# Changes to a helical minibinder for sarcosine oxidase subunit gamma

The starting design was a 63-residue minibinder with two helices and an arginine-rich N-terminal tail. It could not be placed reliably on its target, sarcosine oxidase subunit gamma from Nocardiaceae (possibly just one domain of it).

Target: MADRLAARSPLAETVLPDSSAVRIVEEPFLAGIDLWVDPSGPGGAAASTELGTELPGPGRVAEGTNTTAIWLGPEEWLIIGAALDPVELEHRLGSAVREHRGAATDVSAQRTSLRLSGSRARDVLAKGCSIDLHPRVFPAGSTVQTMLAMAGMILIACDDTGTDYRILVRSSFARYLAAWLTDAAEEYTDAG

Starting binder: MRRRRSRRREELDEILMEMDEVLDKAARAVFKQIRESGGDSEEGYELLHIIQRLQEFIYELMQ

The two are predicted to dock like this:
């Protein structure tokens, strides 16, 4: 049990594309808290105070003090943050919302994150994702839960040019999706 | 060279993936019950914690 704190990331030994056309980097060990609360009530206000941002609405993310809040549904958000203690974050959010019929659960092990960037990043996604990702309809701060090939993902647009994305994927599908992305990127990263 | 897993290990991984999906559905159902029943069910919050712990072990086993 104590040795779990030295855990390896799902993709620790995976080689990923690294070119100006397509770059993929794992963002492992994000704290992740699944937050349930009525956003229009005192629980939502308390959660917003803890996070340093109002909870985002449908299809959006919001940047807090040291977290990103990701809308997953009318009363559900995923709260992520780098270099945070997930036990402490769960406690703070849980304490803020529990008396208001909310809940916060540490789900940090549930997913890993892939940062996909480059001039052809959107083209790679288009090979396996049916959602229209054109920046006009999917600008910076947009999020959607959808499929990429055979894996469910939470996709976040990180810029307004379709060249920088965050992909949150279940740990059990991380190697599958990394391989799929590498293969999908091959025609754009092969300079020969 | 591909690494080969034993047939028994592949069967375990498939079952663990199915368990993870069911646990996800269970957690969402428990969240809904907490909201609908007035939110005072200590058993509901405890069950969420147990689900989260079990999912953590599943992910560790699948590494």

All structures and outcomes here were computed from predicted interfaces, and none was measured. Each mutant was made from the best binder so far, the incumbent, and compared with it.

## The two binder helices

In the model, D24->S with F31->D appeared to leave the binder worse at binding. Helix 1 gave up an aromatic side chain and had its negative charge moved, but neither design had a trustworthy placement, so contacts could not explain the result. The starting design stayed.

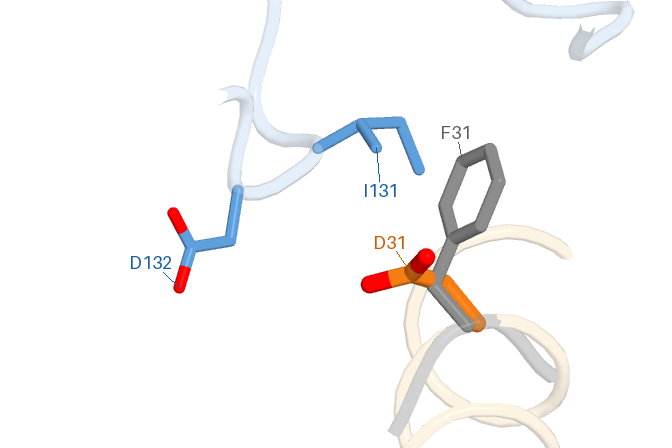
F31->D near target I131 and D132, with the old binder laid onto the new pose, the old side chain gray, the new one orange and target residues blue. Each close-up shows one of several predicted models, with close polar atoms joined by dashes; the text counts only contacts that most of the models share.

The predicted outcome of E56->D was a loss of binding. This helix 2 change kept the charge on a shorter side chain. Aspartate generally suits helices less well than glutamate, though with the placement still uncertain that was only a guess. The mutant was dropped.

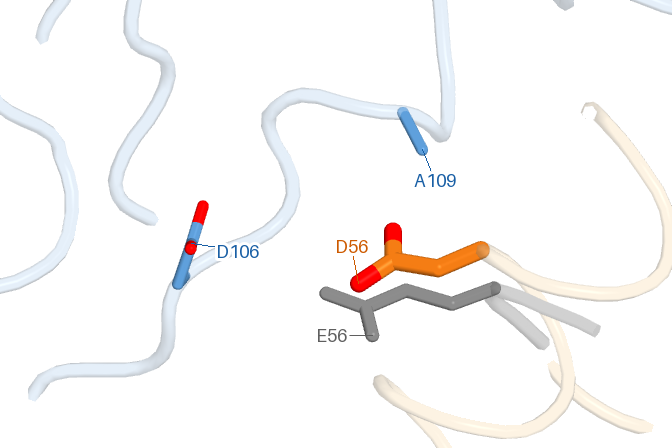
E56->D with target D106 and A109.

For D24->Y against the incumbent, the predicted advantage went to the mutant by a large margin. The binder now had a defined position, with Y24 of helix 1 resting against target Q110 and R170 and hydrogen bonding to target R111. A ring that can lie along long polar side chains, tipped with a hydroxyl, probably offered an anchor that small aspartate or serine could not. Y24 was carried forward.

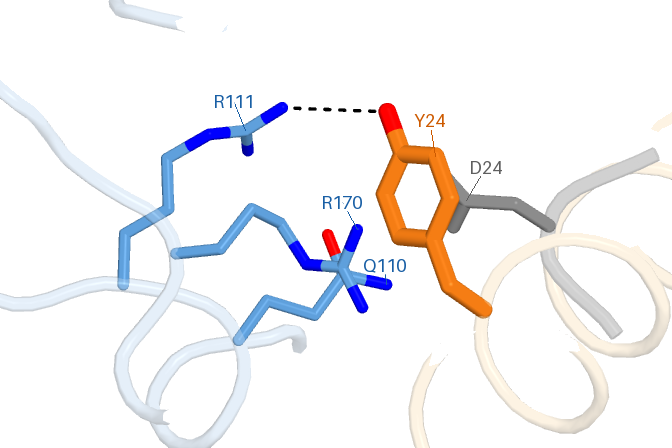
D24->Y with target Q110, R111 and R170.

## The patch around target A109 and Q110

Scoring Q52->N with Y59->Q suggested better binding. On helix 2, the shorter N52 kept hydrogen bonds to target D106 and the A109 backbone, while losing the one to the S108 backbone and its packing against A109. Q59 retained the tyrosine's contacts with target A109 and S171, left S172, and added a hydrogen bond to S171. Smaller side chains may have fitted this patch better, but neither change was tested alone. Both were kept.

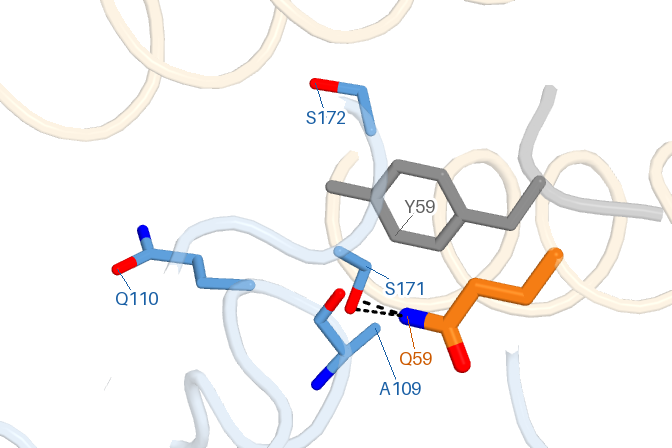
Y59->Q with target A109, Q110, S171 and S172.

Together, A27->Y, F31->M, Q55->M and Q59->V appeared to improve modelled binding. A27 had only grazed target Q110, whereas Y27 lay against T105 and V107 and hydrogen bonded to D34. M31 touched only target W36, vacating part of the strand surface that F31 had covered. M55 settled against target Q110, which glutamine had merely brushed, and V59 traded hydrogen bonds for close contact with target S171 and S172.

Elsewhere, binder E21, R35 and Y45 gained contacts, while binder H49 left target E90 and N52 lost a hydrogen bond to target D106. Better overall packing was a plausible cause, though no single change could be credited. This mutant became the incumbent.

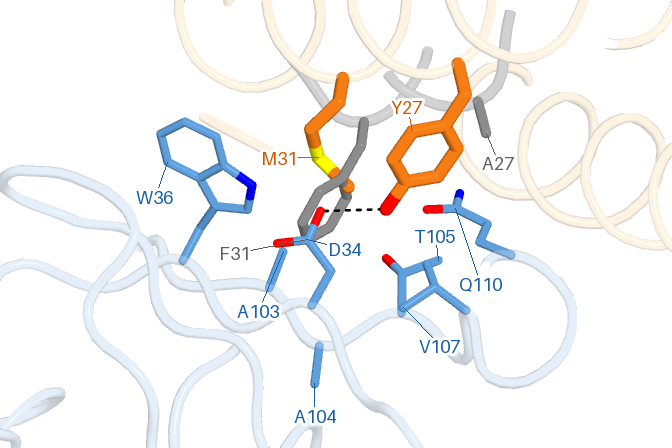
F31->M and A27->Y with target D34, W36, T105, V107 and their neighbours.

## The tail and the charged positions

The computed outcome of R2->S was no real change in binding. Neither side chain at this tail position held on to the target. A salt bridge from binder E21 to target R170 disappeared without evident cost, and the incumbent stayed.

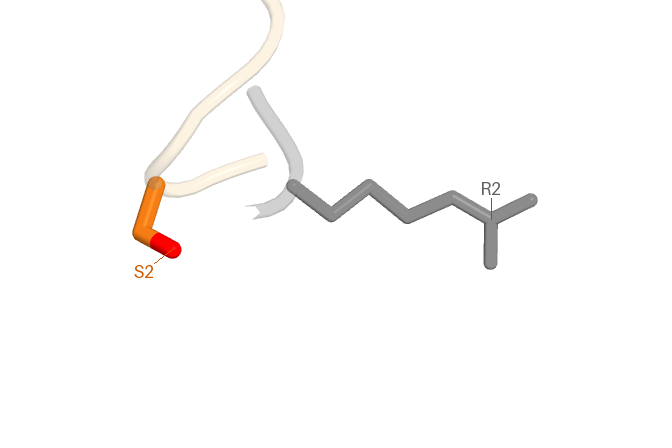
R2->S, with the old binder laid onto the new pose and no target residue close enough to draw.

For E21->I, M31->F, N52->H and E60->M together, the predicted advantage lay with the incumbent. I21 still touched target F173 but could not pair with R170. The other replacements spread their contacts: F31 to target D34 and E76, H52 along D106 to A109 in place of a hydrogen bond to Q110, and M60 to L5. However, binder E56 now sat near the equally negative target D106, and binder R35 lost its hydrogen bond to the target R101 backbone. Repulsion or crowding may have outweighed the added contact. The set was discarded.

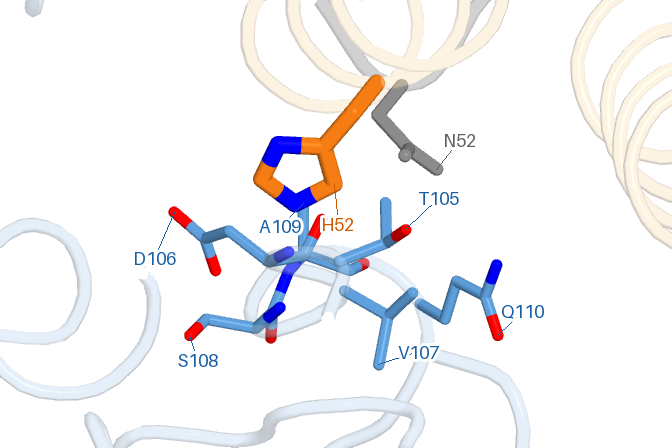
N52->H with the target stretch from T105 to Q110.

Scoring R35->H with E56->Q suggested unchanged binding. R35, on helix 1, had leaned on target W36, formed a salt bridge with E75 and reached the R101 backbone. H35 kept W36, added V37 and hydrogen bonded to E75, perhaps an adequate substitute. Q56 met target A109 just as glutamate had, so its charge seemed unnecessary. Neither change was retained.

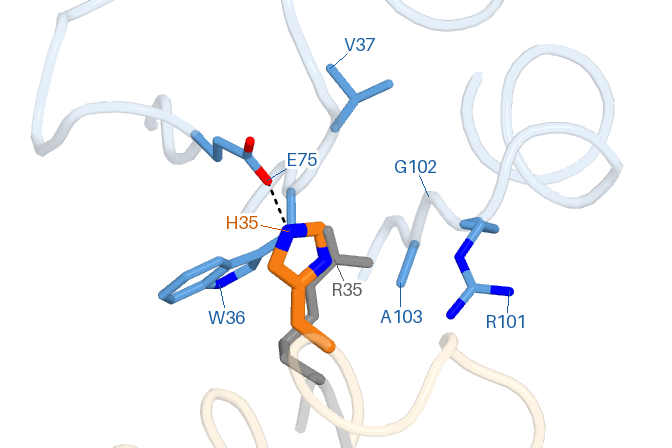
R35->H with target W36, V37, E75 and R101.

D20->A, R28->F, E56->L and M62->H appeared to leave the binder far worse at binding in the model, which could no longer position it reliably. In the incumbent, D20 had paired with target R170 and hydrogen bonded to S172, and R28 had bridged to target D34 and E76. E56 had touched target A109, and the M62 backbone had bonded to target R175. Removing complementary charges at both 20 and 28 was a likely cause, but was not separated from the other changes. The mutant was rejected.

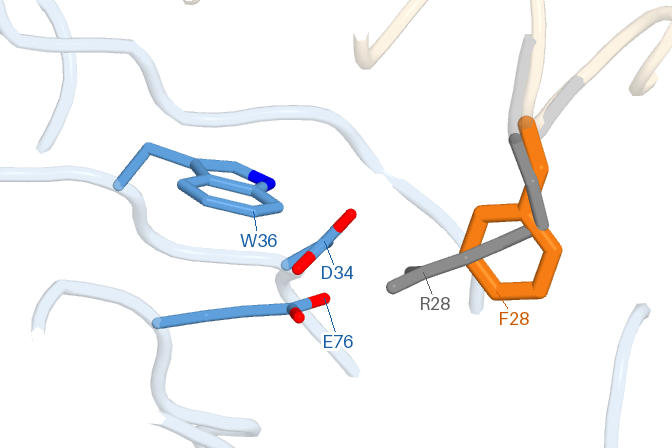
R28->F with target D34, W36 and E76, the mutant laid onto the earlier design's pose.

The predicted outcome of E21->K was essentially the same binding. Lysine gave up the salt bridge to target R170 and only skimmed that residue and F173. Tolerance of a charge reversal implied that this bridge contributed little, perhaps because binder D20 also paired with R170. E21 stayed.

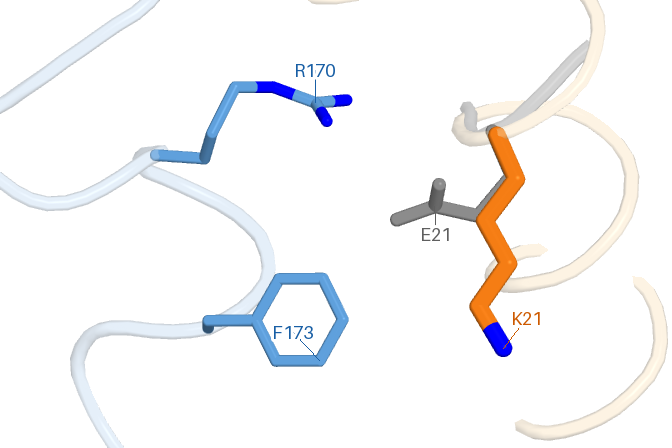
E21->K with target R170 and F173.

## The target's S172 helix and the interface rim

Between M62->Q and the incumbent, predicted binding favored the mutant. At the end of helix 2, methionine had contributed just a backbone hydrogen bond to target R175. Glutamine kept it, nestled against target S172 and hydrogen bonded to that residue's backbone. The amide apparently repaid the loss of contact between binder M17 and S172, and of the bridge from binder R28 to target D34. Q62 was carried forward.

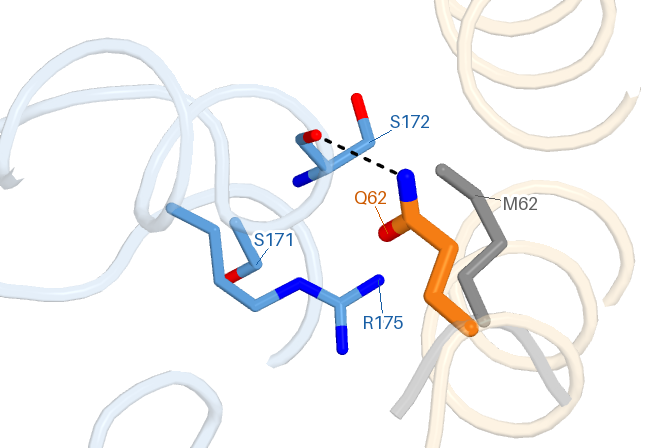
M62->Q with target S171, S172 and R175.

Scoring R3->K suggested that binding was unaffected. The swap preserved a positive charge in the tail, where neither residue engaged the target consistently. Binder D20 picked up contact with target F173 to no apparent benefit, and R3 remained.

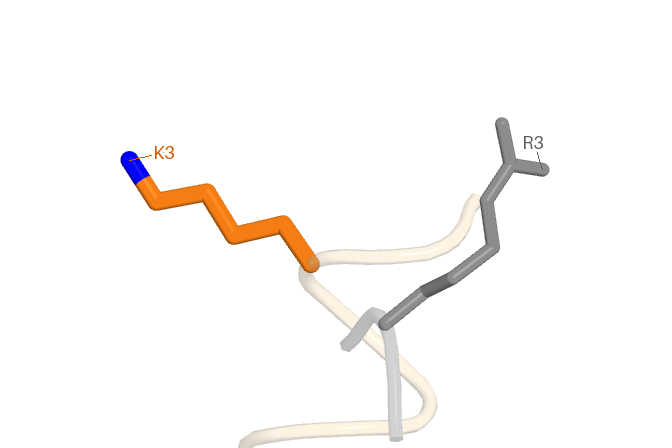
R3->K, with the old binder laid onto the new pose and no target residue within drawing range.

In the model, D13->N with Q62->N appeared to weaken binding. Position 13 on helix 1 lost only a glancing contact with target R175. N62 kept the backbone bond to R175 but no longer reached target S172, and binder V59 also came away from that serine. Asparagine, one carbon shorter than glutamine, was probably too short, although D13->N could have contributed. The incumbent was kept.

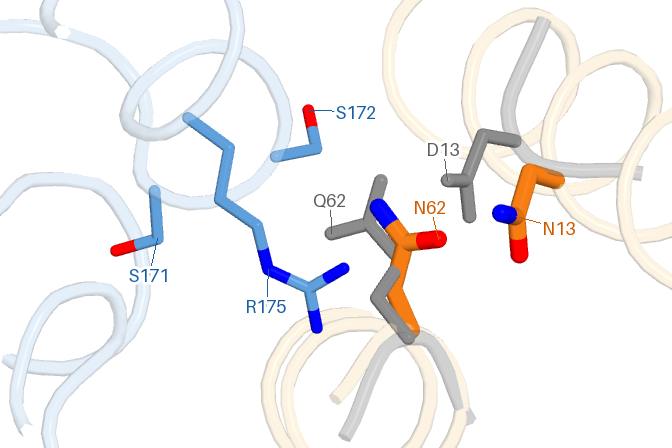
Q62->N and D13->N with target S171, S172 and R175.

The computed outcome of R2->S with R35->I was no appreciable shift in binding. Position 2 again stayed clear of the target. I35 lost the polar links to target E75 and R101 but still lay against W36, as arginine and histidine had, suggesting that those links were dispensable. The pair was not adopted.

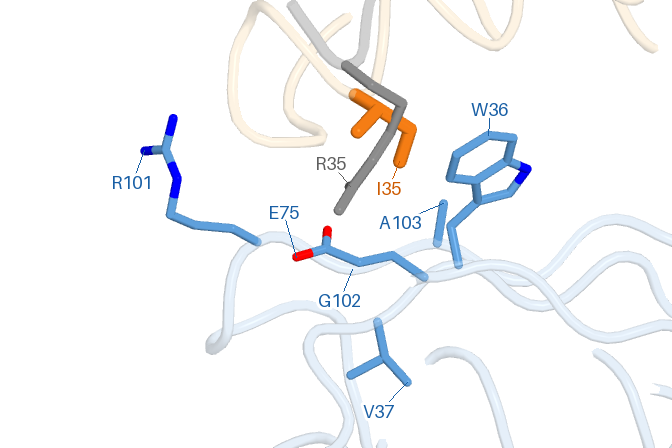
R35->I with target W36, V37, E75 and R101.

Y45->K against the incumbent was a predicted tie. The helix 2 tyrosine had rested on target A103, while lysine found no lasting partner. That small hydrophobic contact seemed to matter little, and Y45 stayed.

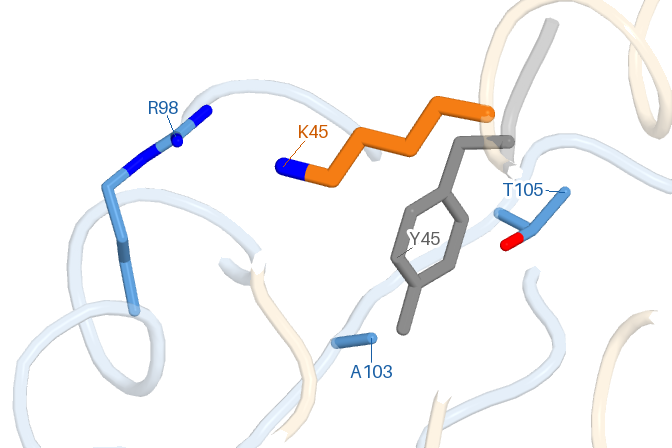
Y45->K with target R98, A103 and T105.

Scoring Y45->F, R53->G, V59->Q and Q63->P suggested much poorer binding. F45 still met target A103, and position 53 remained out of contact. Q59 hydrogen bonded to target S171 but left S172, as did binder Q62. P63 exchanged faint contact with the target's R8 to P10 loop for a backbone bond to R175.

Glycine destabilizes helices and proline restricts the backbone, so helix 2 may have been disturbed. Q59 had been part of an earlier improvement, making it hard to blame alone. The mutant was set aside.

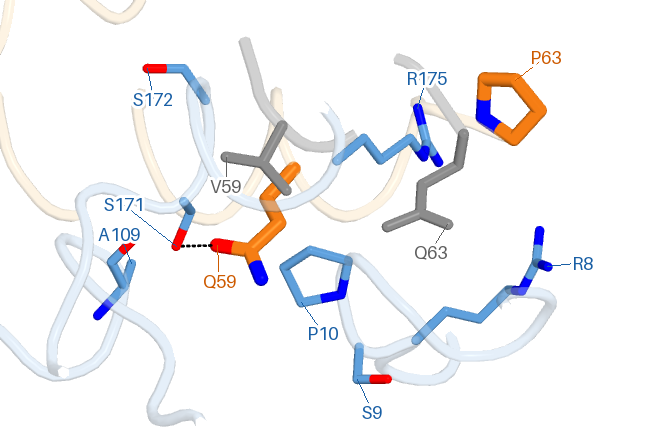
V59->Q and Q63->P with target R8, S9, P10, S171, S172 and R175.

M1->E with Q62->N appeared to lower modelled binding. Position 1 had no regular target partner before or after. N62 again lost the glutamine's hold on target S172, and V59 again withdrew, while binder R35 lost its bridge to target E75. The repeat alongside a different companion change strengthened the inference that glutamine's length mattered. Q62 stayed.

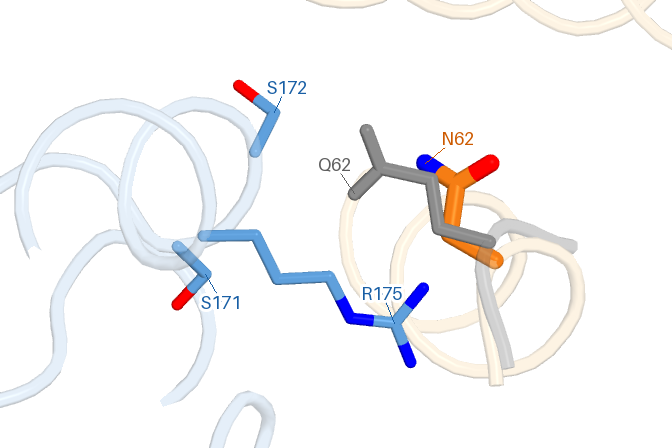
Q62->N with target S171, S172 and R175.

## The interface as a whole

The best design carried D24->Y, A27->Y, F31->M, Q52->N, Q55->M, Y59->V and M62->Q. It had a confidently modelled interface and was predicted to bind far better than the start.

Final binder: MRRRRSRRREELDEILMEMDEVLYKAYRAVMKQIRESGGDSEEGYELLHIINRLMEFIVELQQ

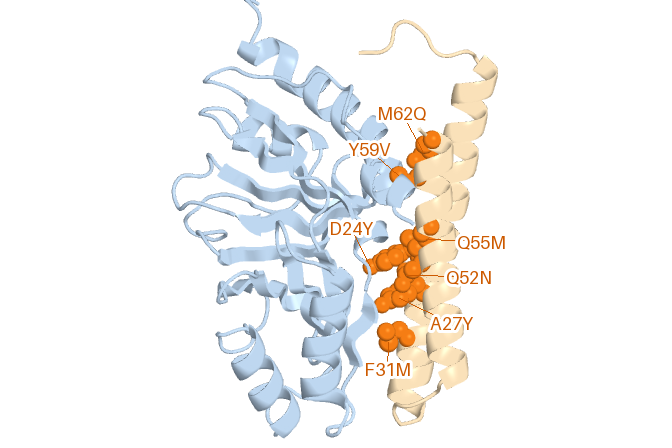
The final complex, with the target pale blue, the binder pale orange and side chains that differ from the start as orange spheres.

The predictions most clearly favored tyrosine at binder position 24, against target Q110, R111 and R170, and glutamine at 62, long enough to reach the target S172 backbone. As groups, they also favored Y27 and M31 over the target's strands, and polar N52 with hydrophobic M55 and V59 along the target surface from D106 and Q110 to S172. An acid at 20 facing target R170 and a base at 28 facing target E76 looked worth preserving.

The tested changes at binder positions 2, 3, 35 and 45, and lysine at 21, made little predicted difference. The predictions argued against shortening Q62 and, less directly, against replacing both D20 and R28 with nonpolar residues, crowding an acid against target D106, or putting glycine within helix 2 and proline at its end.